# An antibody Fv against a MerR family regulator

The target was a MerR family transcriptional regulator from Calditrichota, possibly a single domain of the protein. The site was largely helical, with hydrophobic patches, loop segments and many acidic side chains.

Target sequence: MKGQFFMDEIVRVTMNIDQAELLKVREVCELLSISPHTLRYWEKEFEGYLNPYRSKGGHRLYDDHNIRKLLEIRFLLKEELYSINGAKNRLNISARNR

Starting antibody Fv, heavy and light variable domains: VH: QVQLQESGPGLVKPSETLSLTCTVSGGSIKFSLYLWGWIRQPPGKGLEWIGSIHYTGTTFYNPSLKSRVTISVDTSKNQFSLKMNSMTAADTAVYYCARALAYPDPRNPNSVLYYFDYWGQGTLVTVSS VL: QSALTQPPSVSGAPGQRVAISCTGSSADVGAGNNVHWYQQLPRTAPKLLIYGSSSRASGVPDRFSGSQSGTSASLVITGLQPEDEADYFCQSIDYSAEALVFGTGTKVTVL

Folding the sequences together gives this model.
Amino acid sequence: MKGQFFMDEIVRVTMNIDQAELLKVREVCELLSISPHTLRYWEKEFEGYLNPYRSKGGHRLYDDHNIRKLLEIRFLLKEELYSINGAKNRLNISARNR
Amino acid sequence: QVQLQESGPGLVKPSETLSLTCTVSGGSIKFSLYLWGWIRQPPGKGLEWIGSIHYTGTTFYNPSLKSRVTISVDTSKNQFSLKMNSMTAADTAVYYCARALAYPDPRNPNSVLYYFDYWGQGTLVTVSS
Amino acid sequence: QSALTQPPSVSGAPGQRVAISCTGSSADVGAGNNVHWYQQLPRTAPKLLIYGSSSRASGVPDRFSGSQSGTSASLVITGLQPEDEADYFCQSIDYSAEALVFGTGTKVTVL
Repeated sequence: MKGQFFMDEIVRVTMNIDQAELLKVREVCELLSISPHTLRYWEKEFEGYLNPYRSKGGHRLYDDHNIRKLLEIRFLLKEELYSINGAKNRLNISARNR
Repeated sequence: QVQLQESGPGLVKPSETLSLTCTVSGGSIKFSLYLWGWIRQPPGKGLEWIGSIHYTGTTFYNPSLKSRVTISVDTSKNQFSLKMNSMTAADTAVYYCARALAYPDPRNPNSVLYYFDYWGQGTLVTVSS
Repeated sequence: QSALTQPPSVSGAPGQRVAISCTGSSADVGAGNNVHWYQQLPRTAPKLLIYGSSSRASGVPDRFSGSQSGTSASLVITGLQPEDEADYFCQSIDYSAEALVFGTGTKVTVL
């Protein structure tokens, strides 16, 4: 009960905050320790699940929702060694991303 | 590349207040998944978490230190700071600032990941008369 | 206290395997809590080594592995090398204490 409140407050702060800055491609690649090529590949393969924003100049920008999804994708592909299709099945996106 | 750098006095007199600032460069402090932490290490000893702050100003303090610790953030300067009152010789330590990632564990929704992926070099604070 | 318990030291010859235990309670290790590991080389800041109990941080060699069972977590170094001589700390959340907690630290000596 006491520990649940502490966990809930950490989650609340990190998940539901307005006015956070968006991360640029370079910052995402540094955070995830992946190359820009890998990031583009994942965006293509997980299109519809990953929905980065675009600046007026056309640059990709990432909010916390997209970063959490990228962290899930990295875990499945790099740590658990799922195939792309295996990862989509694990995330329930191949039949639902319409 | 993100870098963190501690600054402040290395010598504090007993009963006085420690004041340290961490300057973040190579990336913005204003991202929702980041928590900005202070950790200390007495010479030859282990690590103790002091507290963390979100860029919105929400703080988390180690309950053992909470009565004398204040952590603050200045997003316009890309900095966060530590004040610790009533310093004693037992507070002599290397003080680190660090960035944490905090998010729900993808493997276990009842668990949170909360780990420090970038650390400053640390600054020795000696409490001596 | 609320610190996670680690052996004070372990040692091994080059090429050998060493293991470091990190023992806590159901409030900090056992309830599916994640345990993270840091390497601290002499006179340097800690560096993230393992997160989420078993995931290697970027650039960490495969000879480092982490696991967790019950109220204990383990860091294993296989193929021990001289540059692995360092202090190692585990870290978790202690939900009952409402704090992040570090382990007591383990010095790894390469013989």

All structures and binding effects described here were computed, not measured in a laboratory. Residues are numbered sequentially along each chain. Each trial was made on, and compared with, the best design so far, called the template.

## CDR-H1 and the central helices

The first trial, heavy Ser32→Asp, replaced a serine that hydrogen-bonded to the backbone of target Thr14. The predicted change in binding was a decrease. The aspartate lost that bond and lay against target Asp64, where the like charges probably repelled each other.

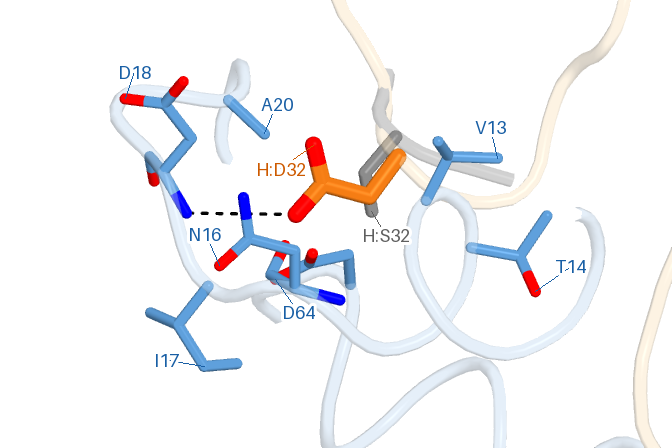
Heavy Ser32→Asp near target Thr14 and Asp64, with the old side chain gray, the new one orange and target residues blue. Here and below, any dashes link polar atoms that lie close in one sampled model; a bond that most other predictions lack is treated as absent in the text.

Heavy Tyr34→Phe removed the hydroxyl from a ring resting on target Leu31. The variant's computed affinity appeared higher than the template's. The phenylalanine reached both Leu23 and Leu31 of the target, and a purely nonpolar ring likely suited these leucines better. The mutation was carried forward.

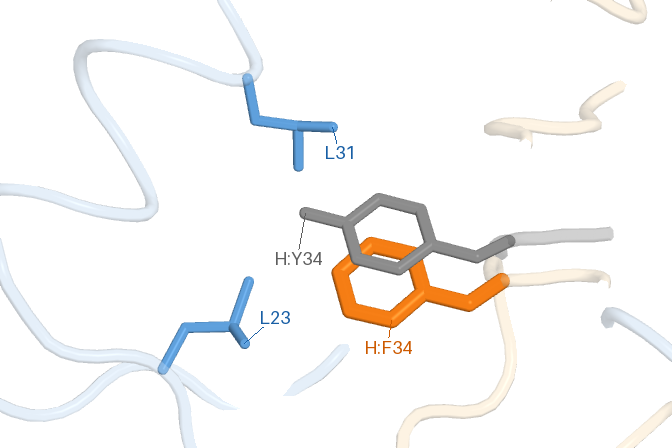
Heavy Tyr34→Phe with target Leu23 and Leu31.

## The target's N-terminal helix and the Asp64 region

Heavy His54→Phe + light Tyr95→Val altered two contacts. The histidine lay on target Val13 and hydrogen-bonded to its backbone, while the tyrosine covered target Gly3 and Met7. The predicted consequence was weakened binding. The phenylalanine touched target Val13 and Thr14 but could not form the bond, and the valine reached only Met7. Either loss could have been responsible.

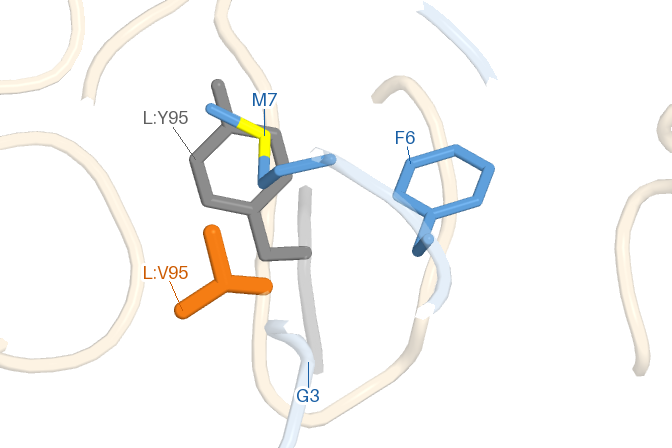
Light Tyr95→Val with target Gly3, Phe6 and Met7.

Heavy Phe31→Tyr added a hydroxyl to a ring nestled among target Leu23, Asp63, Asp64 and Ile67. According to the prediction, the variant bound far worse than the template. The tyrosine kept those neighbors and even hydrogen-bonded to Asp64 and the Asp63 backbone, although heavy Lys30 lost its bond to the backbone of target Gln19. The new bonds perhaps failed to repay the cost of fitting a hydroxyl into this space and stripping it of water.

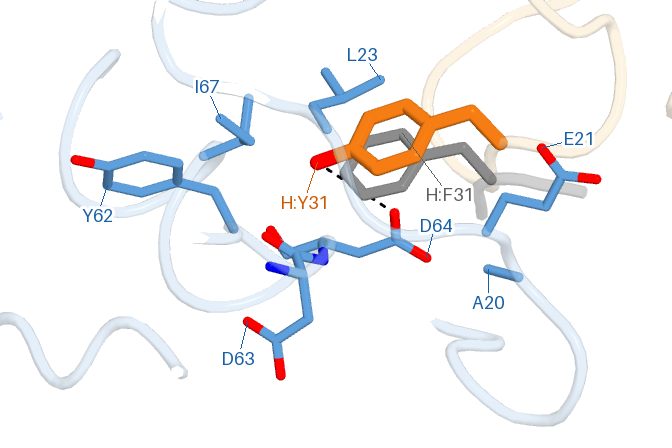
Heavy Phe31→Tyr among target Leu23, Asp63, Asp64 and Ile67.

## CDR-L3 and CDR-H3

In light Glu98→Ser + Ala99→Arg, the original glutamate lay against target Lys2 and Phe6, and the alanine only grazed Phe6. Predicted affinity improved over the template. The serine retained the Phe6 contact and the arginine remained peripheral, so the contacts did not explain the gain. A more positive binder may have suited the acidic site, but neither mutation was tested alone. Both entered the template.

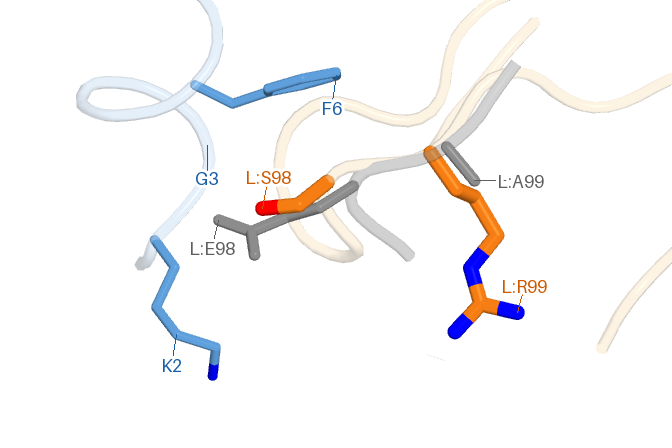
Light Glu98→Ser + Ala99→Arg near target Lys2, Gly3 and Phe6.

Heavy Leu101→Tyr + light Tyr95→Trp enlarged a leucine touching target Leu31 and the tyrosine over target Gly3 and Met7. With this pair, the model suggested, the binder might well hold the target far less avidly. Both residues kept their partners and added backbone hydrogen bonds, and heavy Tyr101 also reached target Leu71. However, heavy Lys30 lost target Gln19 and heavy Phe31 lost target Asp63. The extra bulk, at either position, may have disturbed the fit of CDR-H1.

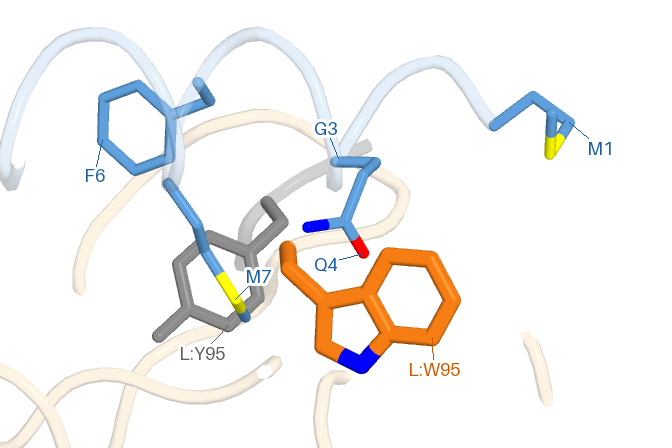
Light Tyr95→Trp with target Gly3, Phe6 and Met7.

## The target's Asp18 loop and Arg74 helix

Heavy Gly27→Lys + Tyr55→Ser changed a glycine that brushed target Glu27 and a tyrosine that lay on target Asp18 and Ala20, hydrogen-bonding to the backbone of both. Computed binding showed a large decrease. The lysine formed a salt bridge with Glu27, but the serine made no lasting contact, and heavy Ser28 lost its bond to target Glu21. A surface salt bridge was probably poor compensation for releasing this loop, though the two effects were not separated.

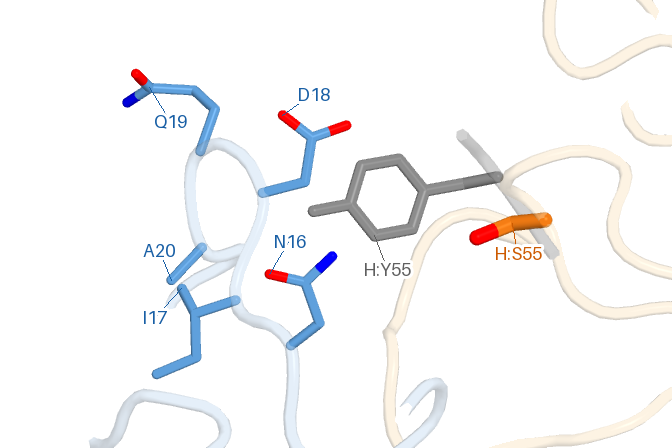
Heavy Tyr55→Ser beside target Asp18, Gln19 and Ala20.

Heavy Leu33→Ile + light Tyr51→Thr involved a leucine against target Ile67 and Arg68, and a framework tyrosine that leaned on and hydrogen-bonded to target Arg74. Modelled affinity seemed much lower than the template's. The isoleucine kept both partners, whereas the threonine lost Arg74 and scarcely reached target Phe75. That made the shortened light-chain residue the likelier cause, although the branching of isoleucine could also have mattered.

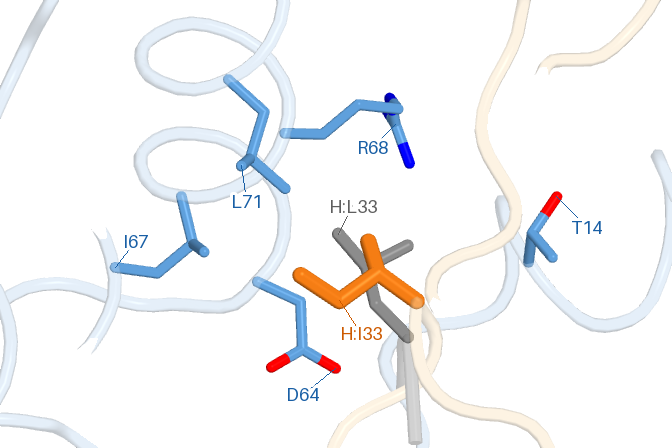
Heavy Leu33→Ile with target Ile67, Arg68 and Leu71.

## CDR-H1 around target Thr14

Heavy Ser32→Gln lengthened the residue bonded to the backbone of target Thr14. The computed consequence was greatly weakened binding. The glutamine bonded instead to the backbones of target Val13 and Asn16 and touched Thr14 and Asp64. Meanwhile heavy Lys30 lost target Gln19 and heavy Leu33 lost target Arg68, suggesting that the longer side chain displaced its neighbors.

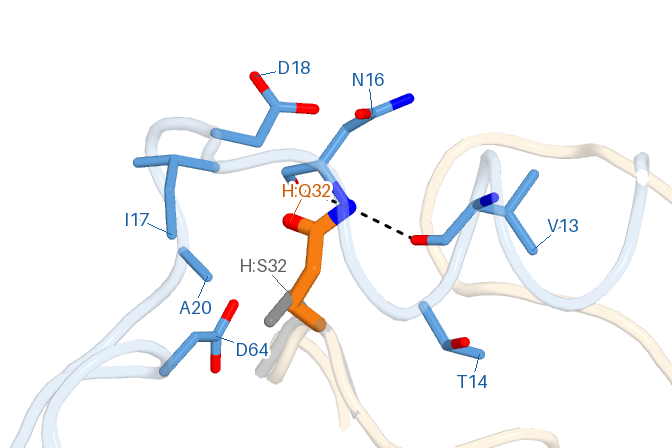
Heavy Ser32→Gln among target Val13, Thr14, Asn16 and Asp64.

Heavy Ser32→Arg put a positive charge in place of the same Thr14-bonded serine. By the prediction, this variant bound the target far worse than the template. The arginine rested on target Ile17, with no salt bridge to Asp64, and heavy Lys30 and Phe31 both lost contacts. Acidic, neutral and basic replacements had all fared worse, so their greater size was the likely common problem.

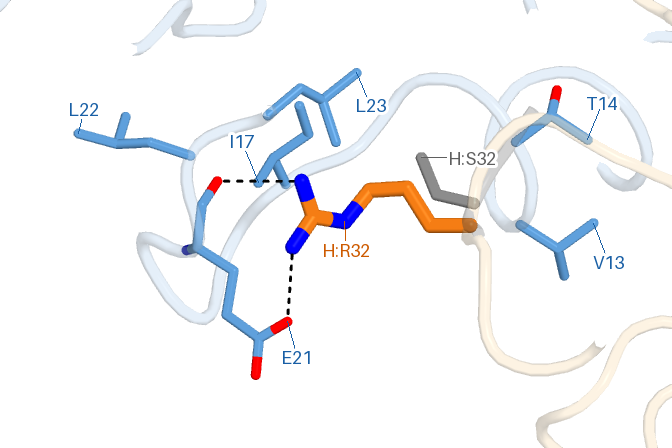
Heavy Ser32→Arg near target Thr14 and Ile17, with the old binder laid onto the new pose.

Heavy Leu35→Phe replaced a leucine that only just reached target Ile10 and Val13. Expected affinity rose above the template's. The ring settled against target Ile10, Val13 and Thr14, probably filling space that the leucine had left open. Nearby, heavy Ser32 gained a hydrogen bond to target Asp64, while heavy His54 lost its bond to the Val13 backbone. This variant became the template.

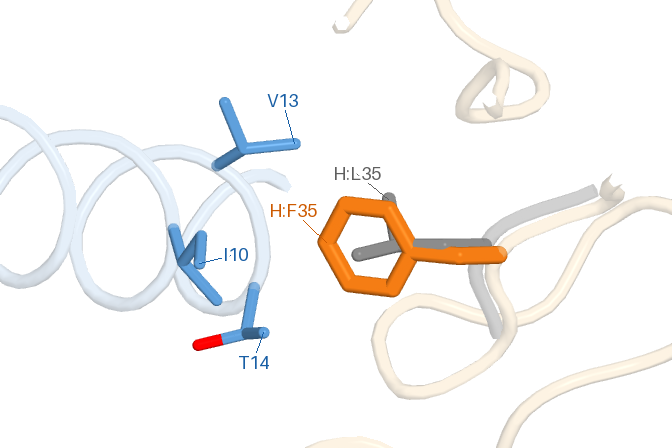
Heavy Leu35→Phe with target Ile10, Val13 and Thr14.

## CDR-H2 and CDR-H3 along the N-terminal helix

Heavy Phe60→Val shrank a residue spanning target Phe6, Glu9, Ile10 and Val13. On the model's reckoning, the binder might well grip the target much less avidly. The valine touched only Phe6, presumably leaving a hydrophobic stretch of the helix poorly covered.

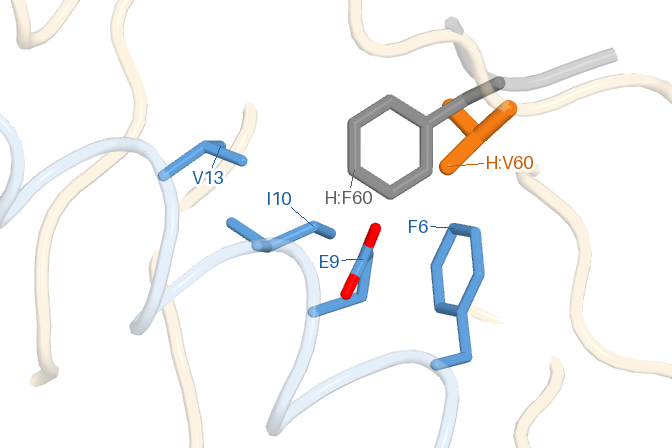
Heavy Phe60→Val with target Phe6, Glu9, Ile10 and Val13.

Heavy Ser111→Asn changed a residue in glancing contact with target Met7. Predicted binding showed essentially no change. The asparagine was just as marginal, which likely explained the tolerance, and the template stayed as it was.

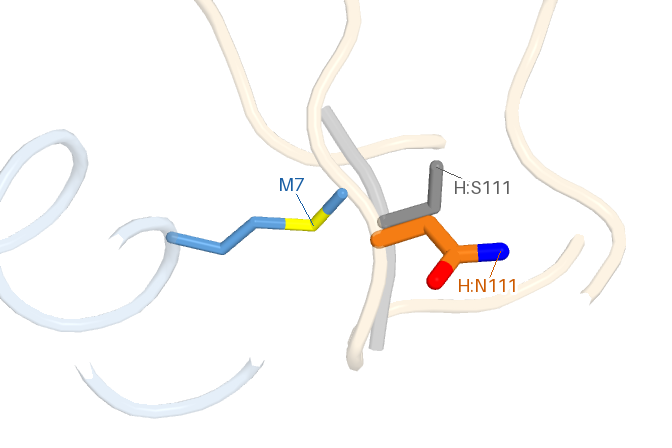
Heavy Ser111→Asn near target Met7.

Heavy Tyr114→Val removed a ring that lay against target Ile10. Computed affinity appeared about the same as the template's. The valine still touched Ile10, so a small nonpolar group seemed sufficient. The tyrosine was retained.

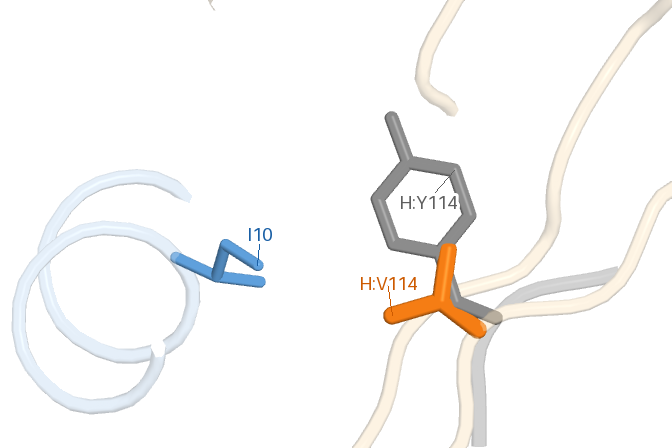
Heavy Tyr114→Val with target Ile10.

Heavy Asn110→Gln extended an amide that skimmed target Gln4 and Met7. The modelled consequence was preserved binding. The glutamine only brushed Met7, suggesting that this position contributed little, and it was not adopted.

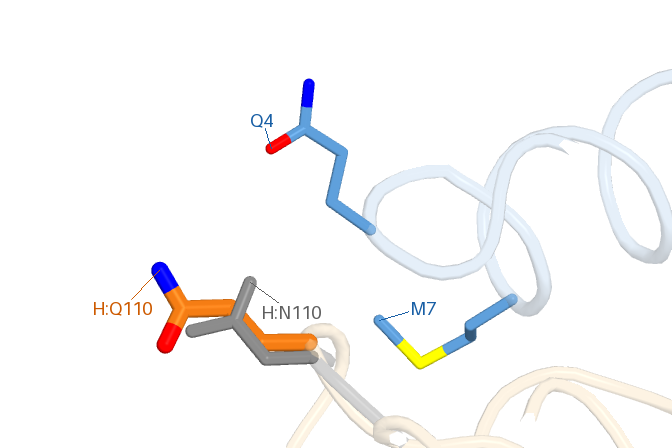
Heavy Asn110→Gln near target Gln4 and Met7.

Heavy Thr58→Trp placed a large ring where the threonine touched target Val13. The variant was predicted to bind much like the template. The tryptophan found no partner beyond Val13, and heavy Phe60 lost contact with target Glu9 and Ile10, so any benefit may have been offset. The threonine remained.

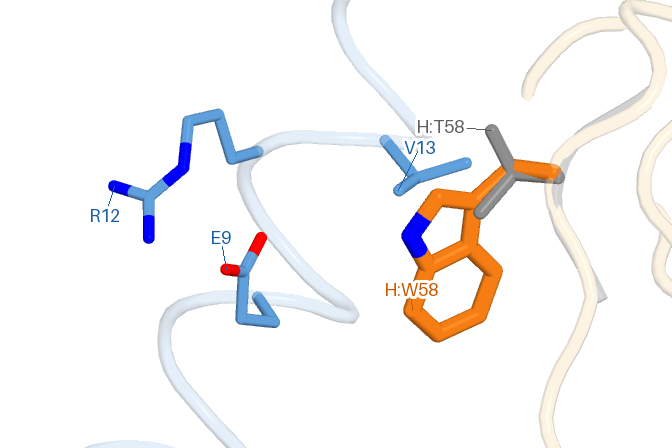
Heavy Thr58→Trp near target Glu9, Arg12 and Val13.

## The whole interface

The best design combined heavy Tyr34→Phe + Leu35→Phe with light Glu98→Ser + Ala99→Arg. It was predicted to bind far better than the starting Fv, and its interface was modelled with confidence.

Final sequences: VH: QVQLQESGPGLVKPSETLSLTCTVSGGSIKFSLFFWGWIRQPPGKGLEWIGSIHYTGTTFYNPSLKSRVTISVDTSKNQFSLKMNSMTAADTAVYYCARALAYPDPRNPNSVLYYFDYWGQGTLVTVSS VL: QSALTQPPSVSGAPGQRVAISCTGSSADVGAGNNVHWYQQLPRTAPKLLIYGSSSRASGVPDRFSGSQSGTSASLVITGLQPEDEADYFCQSIDYSASRLVFGTGTKVTVL

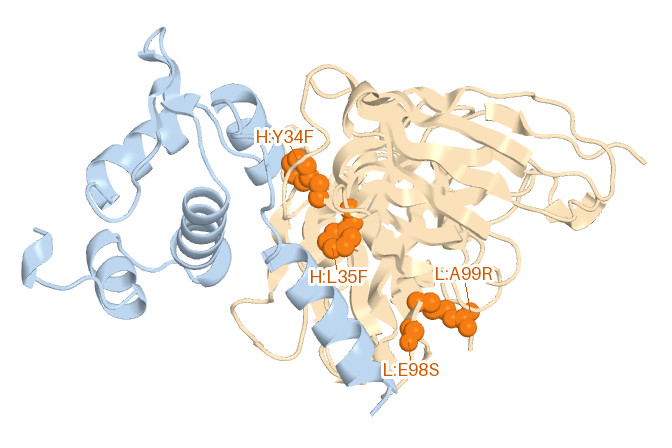
The final complex, with the target pale blue, the binder pale orange and side chains that differ from the start as orange spheres.

The predictions favored nonpolar rings on the target's hydrophobic patches: heavy Phe31 and Phe34 around target Leu23, Leu31 and Ile67, and heavy Phe35 and Phe60 along target Ile10 and Val13. Heavy position 32 was best left as a small serine.

Evidence from paired mutations, which was less certain, favored keeping heavy Tyr55 on the target's Asp18–Ala20 backbone, light Tyr51 on target Arg74, and light Tyr95 over target Gly3 and Met7. It also favored light Ser98 and Arg99 together. Heavy positions 58, 110, 111 and 114 each tolerated the one substitution tried.

The predictions disfavored a hydroxyl on heavy Phe31, a larger or acidic residue at heavy 32, and a short side chain at heavy 60. Added hydrogen bonds or salt bridges did not by themselves improve computed binding, and the variants that fared far worse all lost the contact between heavy Lys30 and target Gln19.